Designing a nanobody against arabinose-5-phosphate isomerase

A glutamate on a helix marked this site on arabinose-5-phosphate isomerase from Candidatus Planktophila dulcis, beside loops offering exposed backbone and hydrophobic side chains. All structures and binding effects described here came from computation, not from laboratory measurement.

Target: MSNNQTVESRALPLSNVPVIQLDASLKKALDKMTEHRLGIALIVGSDNKLVGVLTDGDLRRLLLGHQSPLPELLITPAINFGTRTPSVILASASVTEAATVMAQKEIWDLPVVDGSGKLIGLVHRHNLN

Starting nanobody: QVQLQESGGGLVQAGGSLRLSCAASGRTFSTYVMGWFRQAPGKEREFVAAVNGYGDSTYYADSVKGRFTISRDNAKNTVFLQMNSLKPEDTAVYYCAGSPLVDGLREIESYFYWGKGTQVTVSS

A model of the two together, with the target as the first chain:
Amino acid sequence: MSNNQTVESRALPLSNVPVIQLDASLKKALDKMTEHRLGIALIVGSDNKLVGVLTDGDLRRLLLGHQSPLPELLITPAINFGTRTPSVILASASVTEAATVMAQKEIWDLPVVDGSGKLIGLVHRHNLN
Amino acid sequence: QVQLQESGGGLVQAGGSLRLSCAASGRTFSTYVMGWFRQAPGKEREFVAAVNGYGDSTYYADSVKGRFTISRDNAKNTVFLQMNSLKPEDTAVYYCAGSPLVDGLREIESYFYWGKGTQVTVSS
């Protein structure tokens, strides 16, 4: 077994993670997160490049910071409540590098892209074991 | 194990030029973001320039734009910083850095690997 495993070899493939389009609603994001049992949705543009993410933490901050009625929030685009500046790691990076980033930034999930910025998958902290 | 080694520093008169090189060993960095930072005496380390893994996107601090050029040669696993029109204010230790991340390229915290630095001194 190689000691230099890449992030690509351990990442969840896109078919196993919540991926939504840029214009998708908060409700769509929540449905996908529930379906895949993950606390993150990856938001892509028409070229399948990562534009942003929405996390369980973002949802908590939304609910703690707003008085808006839930039905109104559910139809609003998910990107409005997420971040367009997530931490993102290269598929060619080592598993050790991914683990270090996740520990330093205290995050559980890390989107994975190739050298051109194309979304490849997601590293969840539990998948690094 | 990954190591970065800078070279090309030295003493130069104002208006002159230097070319810094950074060789990576241990593993190839052909897809990693590579950058240059500098630290002048009594100041914090600051961003100078960065280039993505394919070399097609480059980023510069405002203070060096138009005078410095970052480039890379992935076949030689080497990153360069061409410094033209040097000023006394460019005097610093220059550090090469590398990152597996694609975001936060101007931020020290985004870089995992650092060289030991090379001194550049610009006399008036």

Numbering ran sequentially along each chain, without an antibody scheme. Initially, the binder's CDR1 met target S92, A93 and E97, the helix glutamate. CDR2 lay against target G115 and S116, while CDR3 followed the target's S87–L90 loop and reached the helix. Each binder mutant was compared with the reference, the best design up to that point.

1. The mutation was V to L at position 102 in CDR3. This valine made a backbone hydrogen bond with target V88 and packed against target V88, L90 and V113. Predicted engagement of the target waned sharply. No reliable pose emerged, so leucine's different shape could only be suspected of disturbing the backbone pairing.

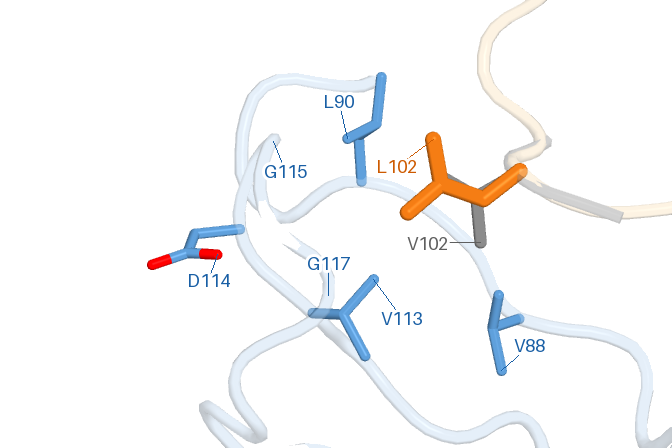
V to L at position 102 near target V88, L90 and V113, with the old side chain gray, the new one orange and target residues blue. The close-ups each come from a single predicted structure, whose polar contacts are dashed; some don't hold up in repeat predictions, and the text doesn't count them.

2. Position 110 in CDR3, which had no stable target contact, changed from S to N. The mutant was predicted to bind better and became the reference. N110 hydrogen-bonded to target K105, probably because the longer amide could reach a lysine that serine could not.

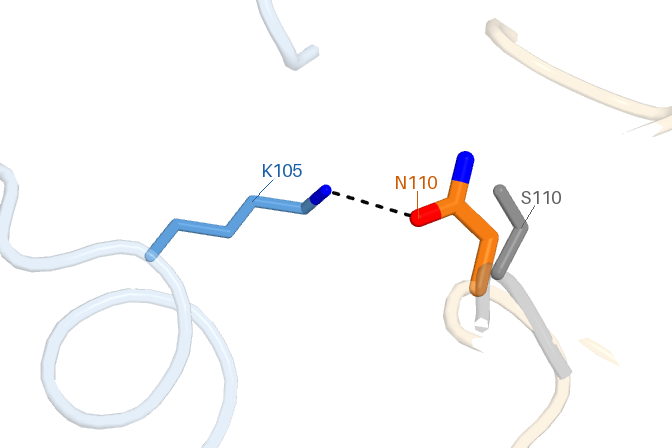
S to N at position 110, with target K105.

3. This mutant combined T to I at position 31, V to Y at 33 and P to I at 100. T31 had hydrogen-bonded to target S92, and V33 had grazed target L90. P100 had paired with that leucine's backbone and rested against target E97. Binding was predicted to be far looser, with no credible pose. A lost hydroxyl, added bulk or a less rigid CDR3 could each have contributed.

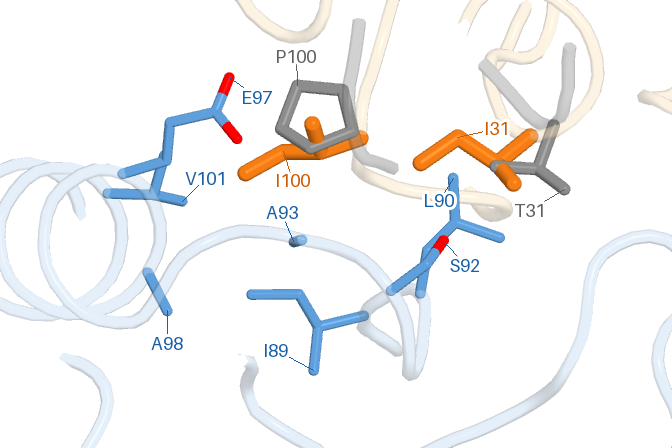
P to I at position 100 and T to I at 31, near target L90, S92 and E97.

4. R to K at position 27 in CDR1 accompanied V to A at 102. R27 had lacked a steady contact, while V102 lay against target V88, L90 and V113. The pair raised predicted binding and entered the reference. K27 formed a salt bridge with target E97, and A102 gave up target V113 but kept its backbone bond and other packing. Either charge pairing or an easier fit might have helped.

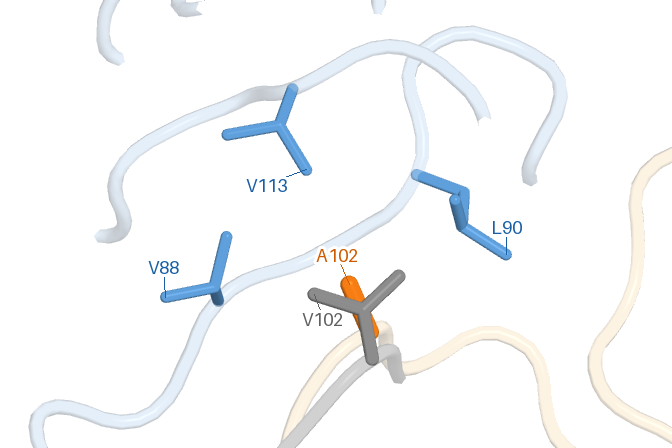
V to A at position 102, with target V88, L90 and V113.

5. The mutations were Y to N at position 32, A to G at 102 and Y to G at 113. Both tyrosines had packed against and hydrogen-bonded to target E97, while A102 had bonded to target V88. The model rated this binder much weaker and could not place it confidently. Removing both rings while loosening CDR3 probably left too little support.

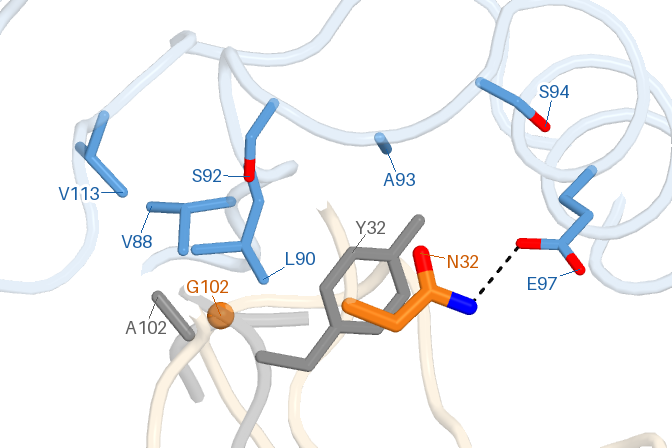
Y to N at position 32 and A to G at 102, near target V88, L90 and E97.

6. Y to N at position 113 replaced one of the tyrosines bonded to target E97. Predicted affinity fell steeply. N113 scarcely reached the glutamate, and binder F112 lost its packing there too. The amide was apparently too short to substitute for a hydroxyl carried on a ring.

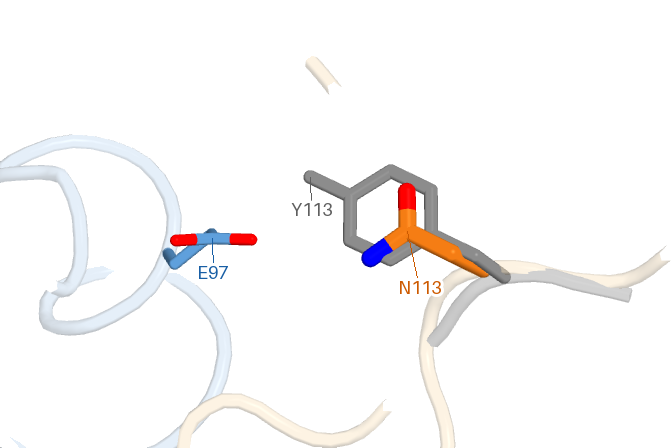
Y to N at position 113, with target E97.

7. This mutant carried Y to S at position 32, F to L at 112 and Y to F at 113. The tyrosines had held target E97, and F112 had covered target E97, T100 and V101. Modelled engagement weakened greatly. S32 only brushed target L90 and S92, L112 lost target V101, and F113 packed without a hydrogen bond. Binder P100 gained target I89, but this apparently could not offset those losses.

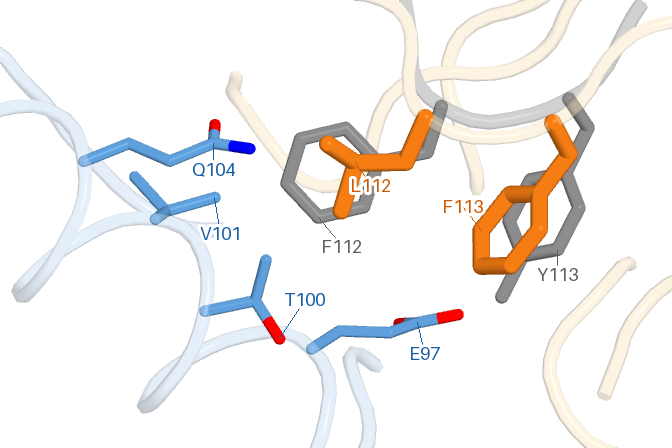
F to L at position 112 and Y to F at 113, near target E97, T100 and V101.

8. Y to L at position 32 came with A to F at 102 and D to T at 103. Y32 had bonded to target E97, A102 had packed on target V88 and L90, and D103 had touched target S87 and bonded to the V88 backbone. Predicted binding was far worse. F102 additionally reached target V113, S116 and G117, and T103 bonded to the backbone of target P86 and V88. However, L32 hardly met the glutamate, a loss that may have outweighed the new contacts.

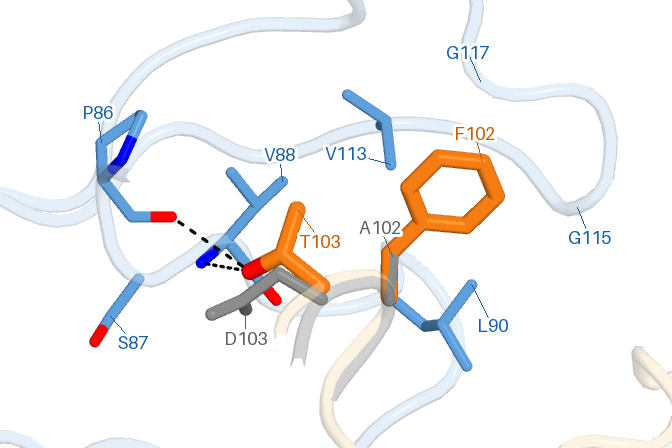
A to F at position 102 and D to T at 103, near target P86, V88, L90 and V113.

9. Y to A at position 113 removed the ring and hydroxyl that met target E97. The mutant was predicted to be much looser. A113 made no lasting contact, binder F112 exchanged target E97 for Q104, and binder D103 lost target S87. The tyrosine therefore seemed to help seat the rest of CDR3.

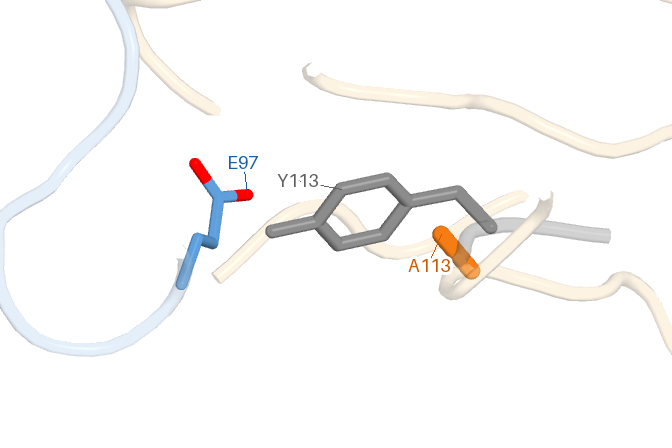
Y to A at position 113, with target E97.

10. The mutations were T to L at position 31, Y to D at 32 and A to S at 102. The old residues had hydrogen-bonded to target S92, E97 and V88, respectively. Together the changes greatly lowered predicted binding, leaving no trustworthy pose. Repulsion between D32 and the target glutamate was plausible, but was not tested separately.

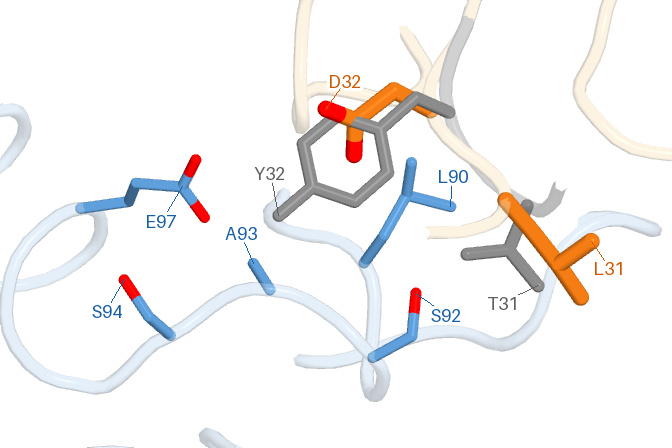
T to L at position 31 and Y to D at 32, overlaid on the reference pose near target S92 and E97.

11. This mutant combined K to R at position 27, T to G at 31 and Y to F at 54 in CDR2. K27 had paired with target E97, T31 with target S92, and Y54 had packed on target G115 and S116. The model judged it tighter, and it became the reference. R27 kept the salt bridge, G31 bonded to target S92 through its backbone, and F54 added packing on target D114 and a backbone bond with G115. Binder S30 and Y32 gained contact with target S92, and V33 with target L90. Trimming side chains may have let both loops settle closer, though no single mutation could be credited.

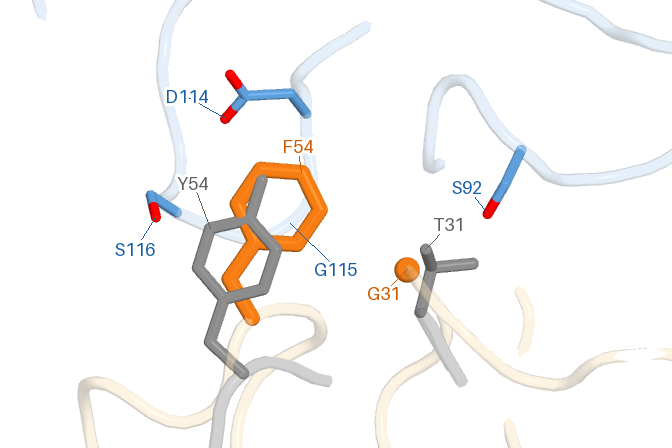
Y to F at position 54 and T to G at 31, near target S92, D114, G115 and S116.

12. D to Y at position 103 was paired with Y to H at 113. D103 had touched target S87 and bonded to the V88 backbone, while Y113 had held target E97. Expected affinity dropped sharply. Y103 merely packed on target V88, and H113 kept a hydrogen bond but lost its packing. Binder S30, V33 and N52 also lost contacts, suggesting a broader shift.

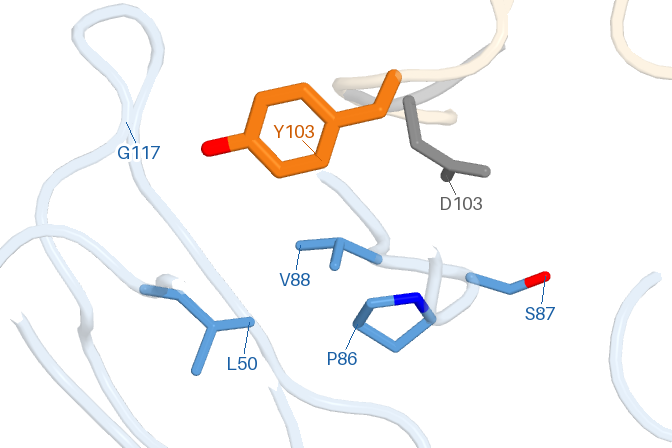
D to Y at position 103, near target S87 and V88.

13. D to Y at position 103 was then made alone, replacing the aspartate beside target S87 and V88. Computed engagement again waned markedly. Y103 packed on target V88 but bonded to the backbone of target L50 instead, while binder S30, V33 and G53 lost contacts. The bulky ring probably displaced the binder.

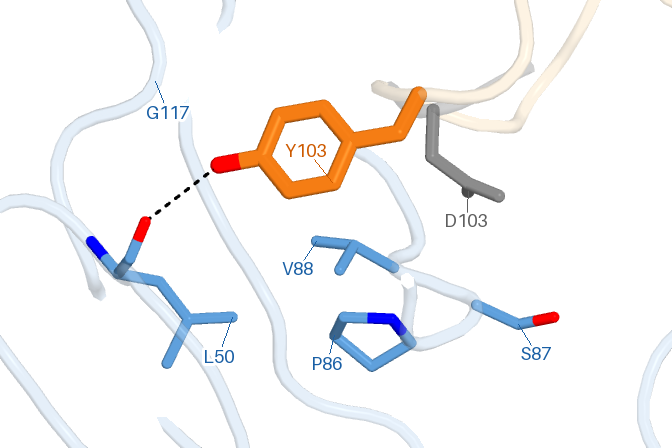
D to Y at position 103, near target L50, S87 and V88.

14. S to T at position 99 added a methyl group to a CDR3 residue that only grazed target L90. The mutant was predicted to bind far worse. T99 touched that leucine just as lightly, so the contacts offered no explanation.

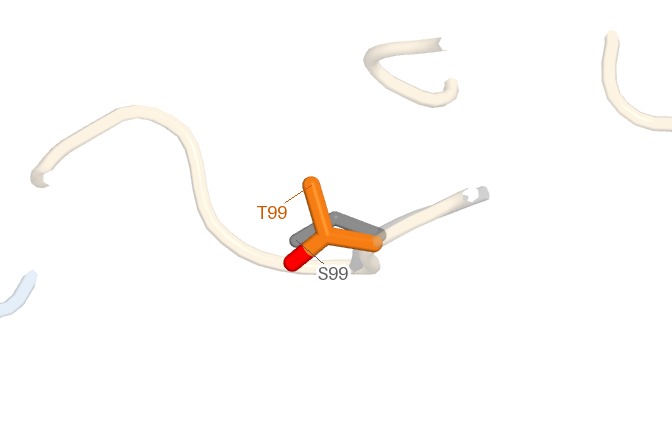
S to T at position 99, with no target residue close enough to be drawn.

15. Y to S at position 32 removed a ring that packed on target S92, A93 and E97 and a hydroxyl bonded to the glutamate. Predicted binding was much looser. S32 barely met target L90 and S92, and binder S30, G53 and F54 lost backbone hydrogen bonds. The tyrosine apparently helped position both CDR1 and CDR2.

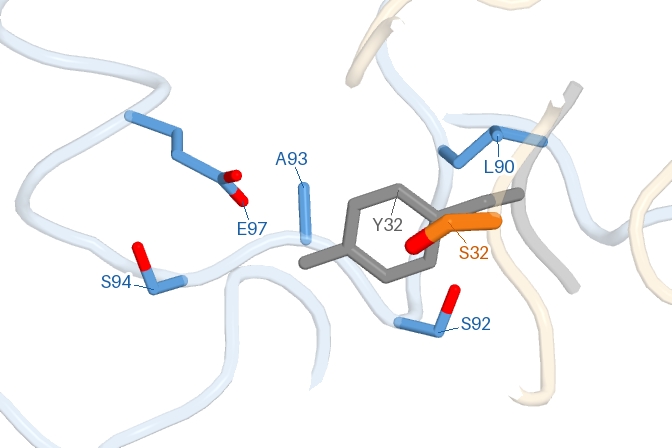
Y to S at position 32, near target L90, S92, A93 and E97.

16. The mutations were F to M at position 54, F to W at 112 and Y to K at 113. F54 had lain along target D114–S116, F112 on the target helix, and Y113 against target E97. The combination lowered modelled binding substantially. W112 preserved the helix contacts, but M54 lost target D114 and its backbone bond, and K113 hardly touched the glutamate. Binder V33 and D56 lost contacts too, so the damage may have been shared.

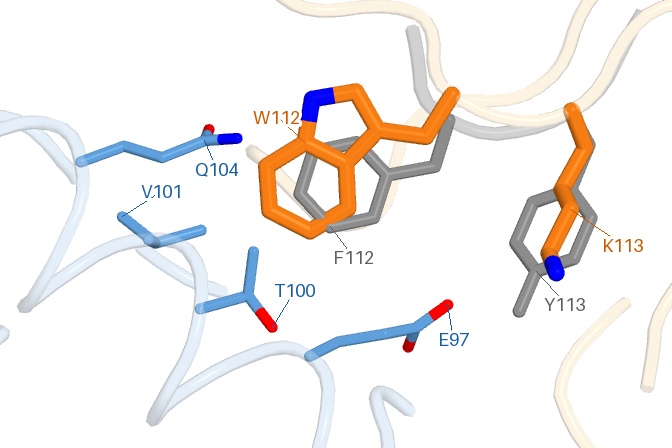
F to W at position 112 and Y to K at 113, near target E97, T100 and V101.

17. Y to R at position 113 put a positive charge in place of the tyrosine on target E97. The model rated this binder far weaker. R113 formed a salt bridge without the tyrosine's packing, while binder V33 lost target L90, and G53 and F54 lost their bonds to target G115. Opposite charge apparently could not replace the ring's fit.

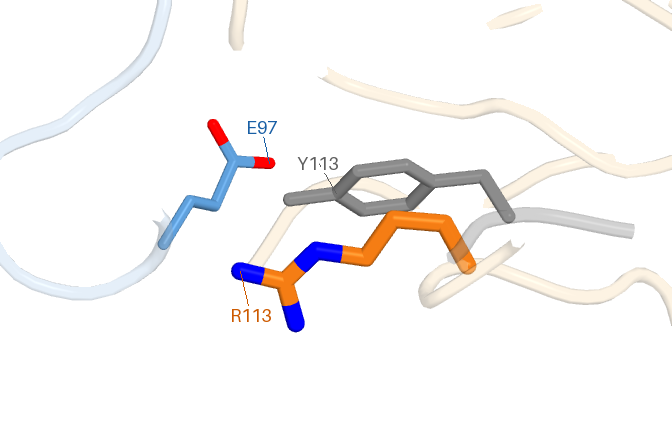
Y to R at position 113, with target E97.

The best design was mutant 11, with a confidently modelled interface and far better predicted binding than the start. It carried T to G at position 31, Y to F at 54, V to A at 102 and S to N at 110.

Final nanobody: QVQLQESGGGLVQAGGSLRLSCAASGRTFSGYVMGWFRQAPGKEREFVAAVNGFGDSTYYADSVKGRFTISRDNAKNTVFLQMNSLKPEDTAVYYCAGSPLADGLREIENYFYWGKGTQVTVSS

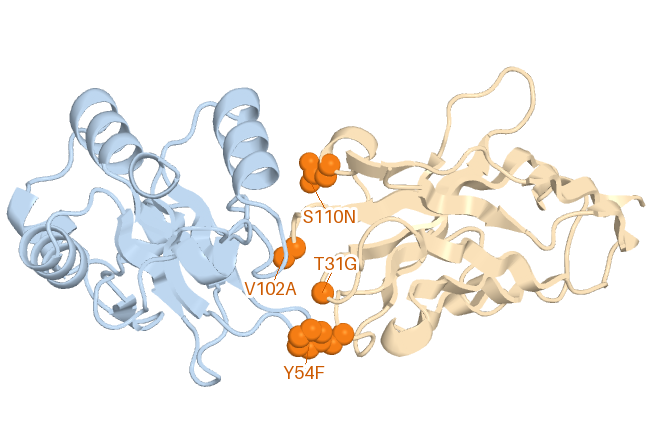
The final complex, with the target pale blue, the binder pale orange and side chains differing from the start as orange spheres.

Overall, the predictions favored surrounding target E97 with tyrosines at binder positions 32 and 113, supported by a basic residue at 27 and F112 on the helix. Along target S87–L90, they favored backbone pairing through binder P100 and a small hydrophobic residue at 102, with L101 packing alongside and D103 bonding to the target backbone. G31 and F54, favored as part of a combination, suited a close approach to target S92 and G115. N110 helped when introduced, although its bond to target K105 was not among the final contacts. The predictions argued against shortening either tyrosine, trading the ring at 113 for a charge, or adding bulk at binder positions 99, 102 and 103.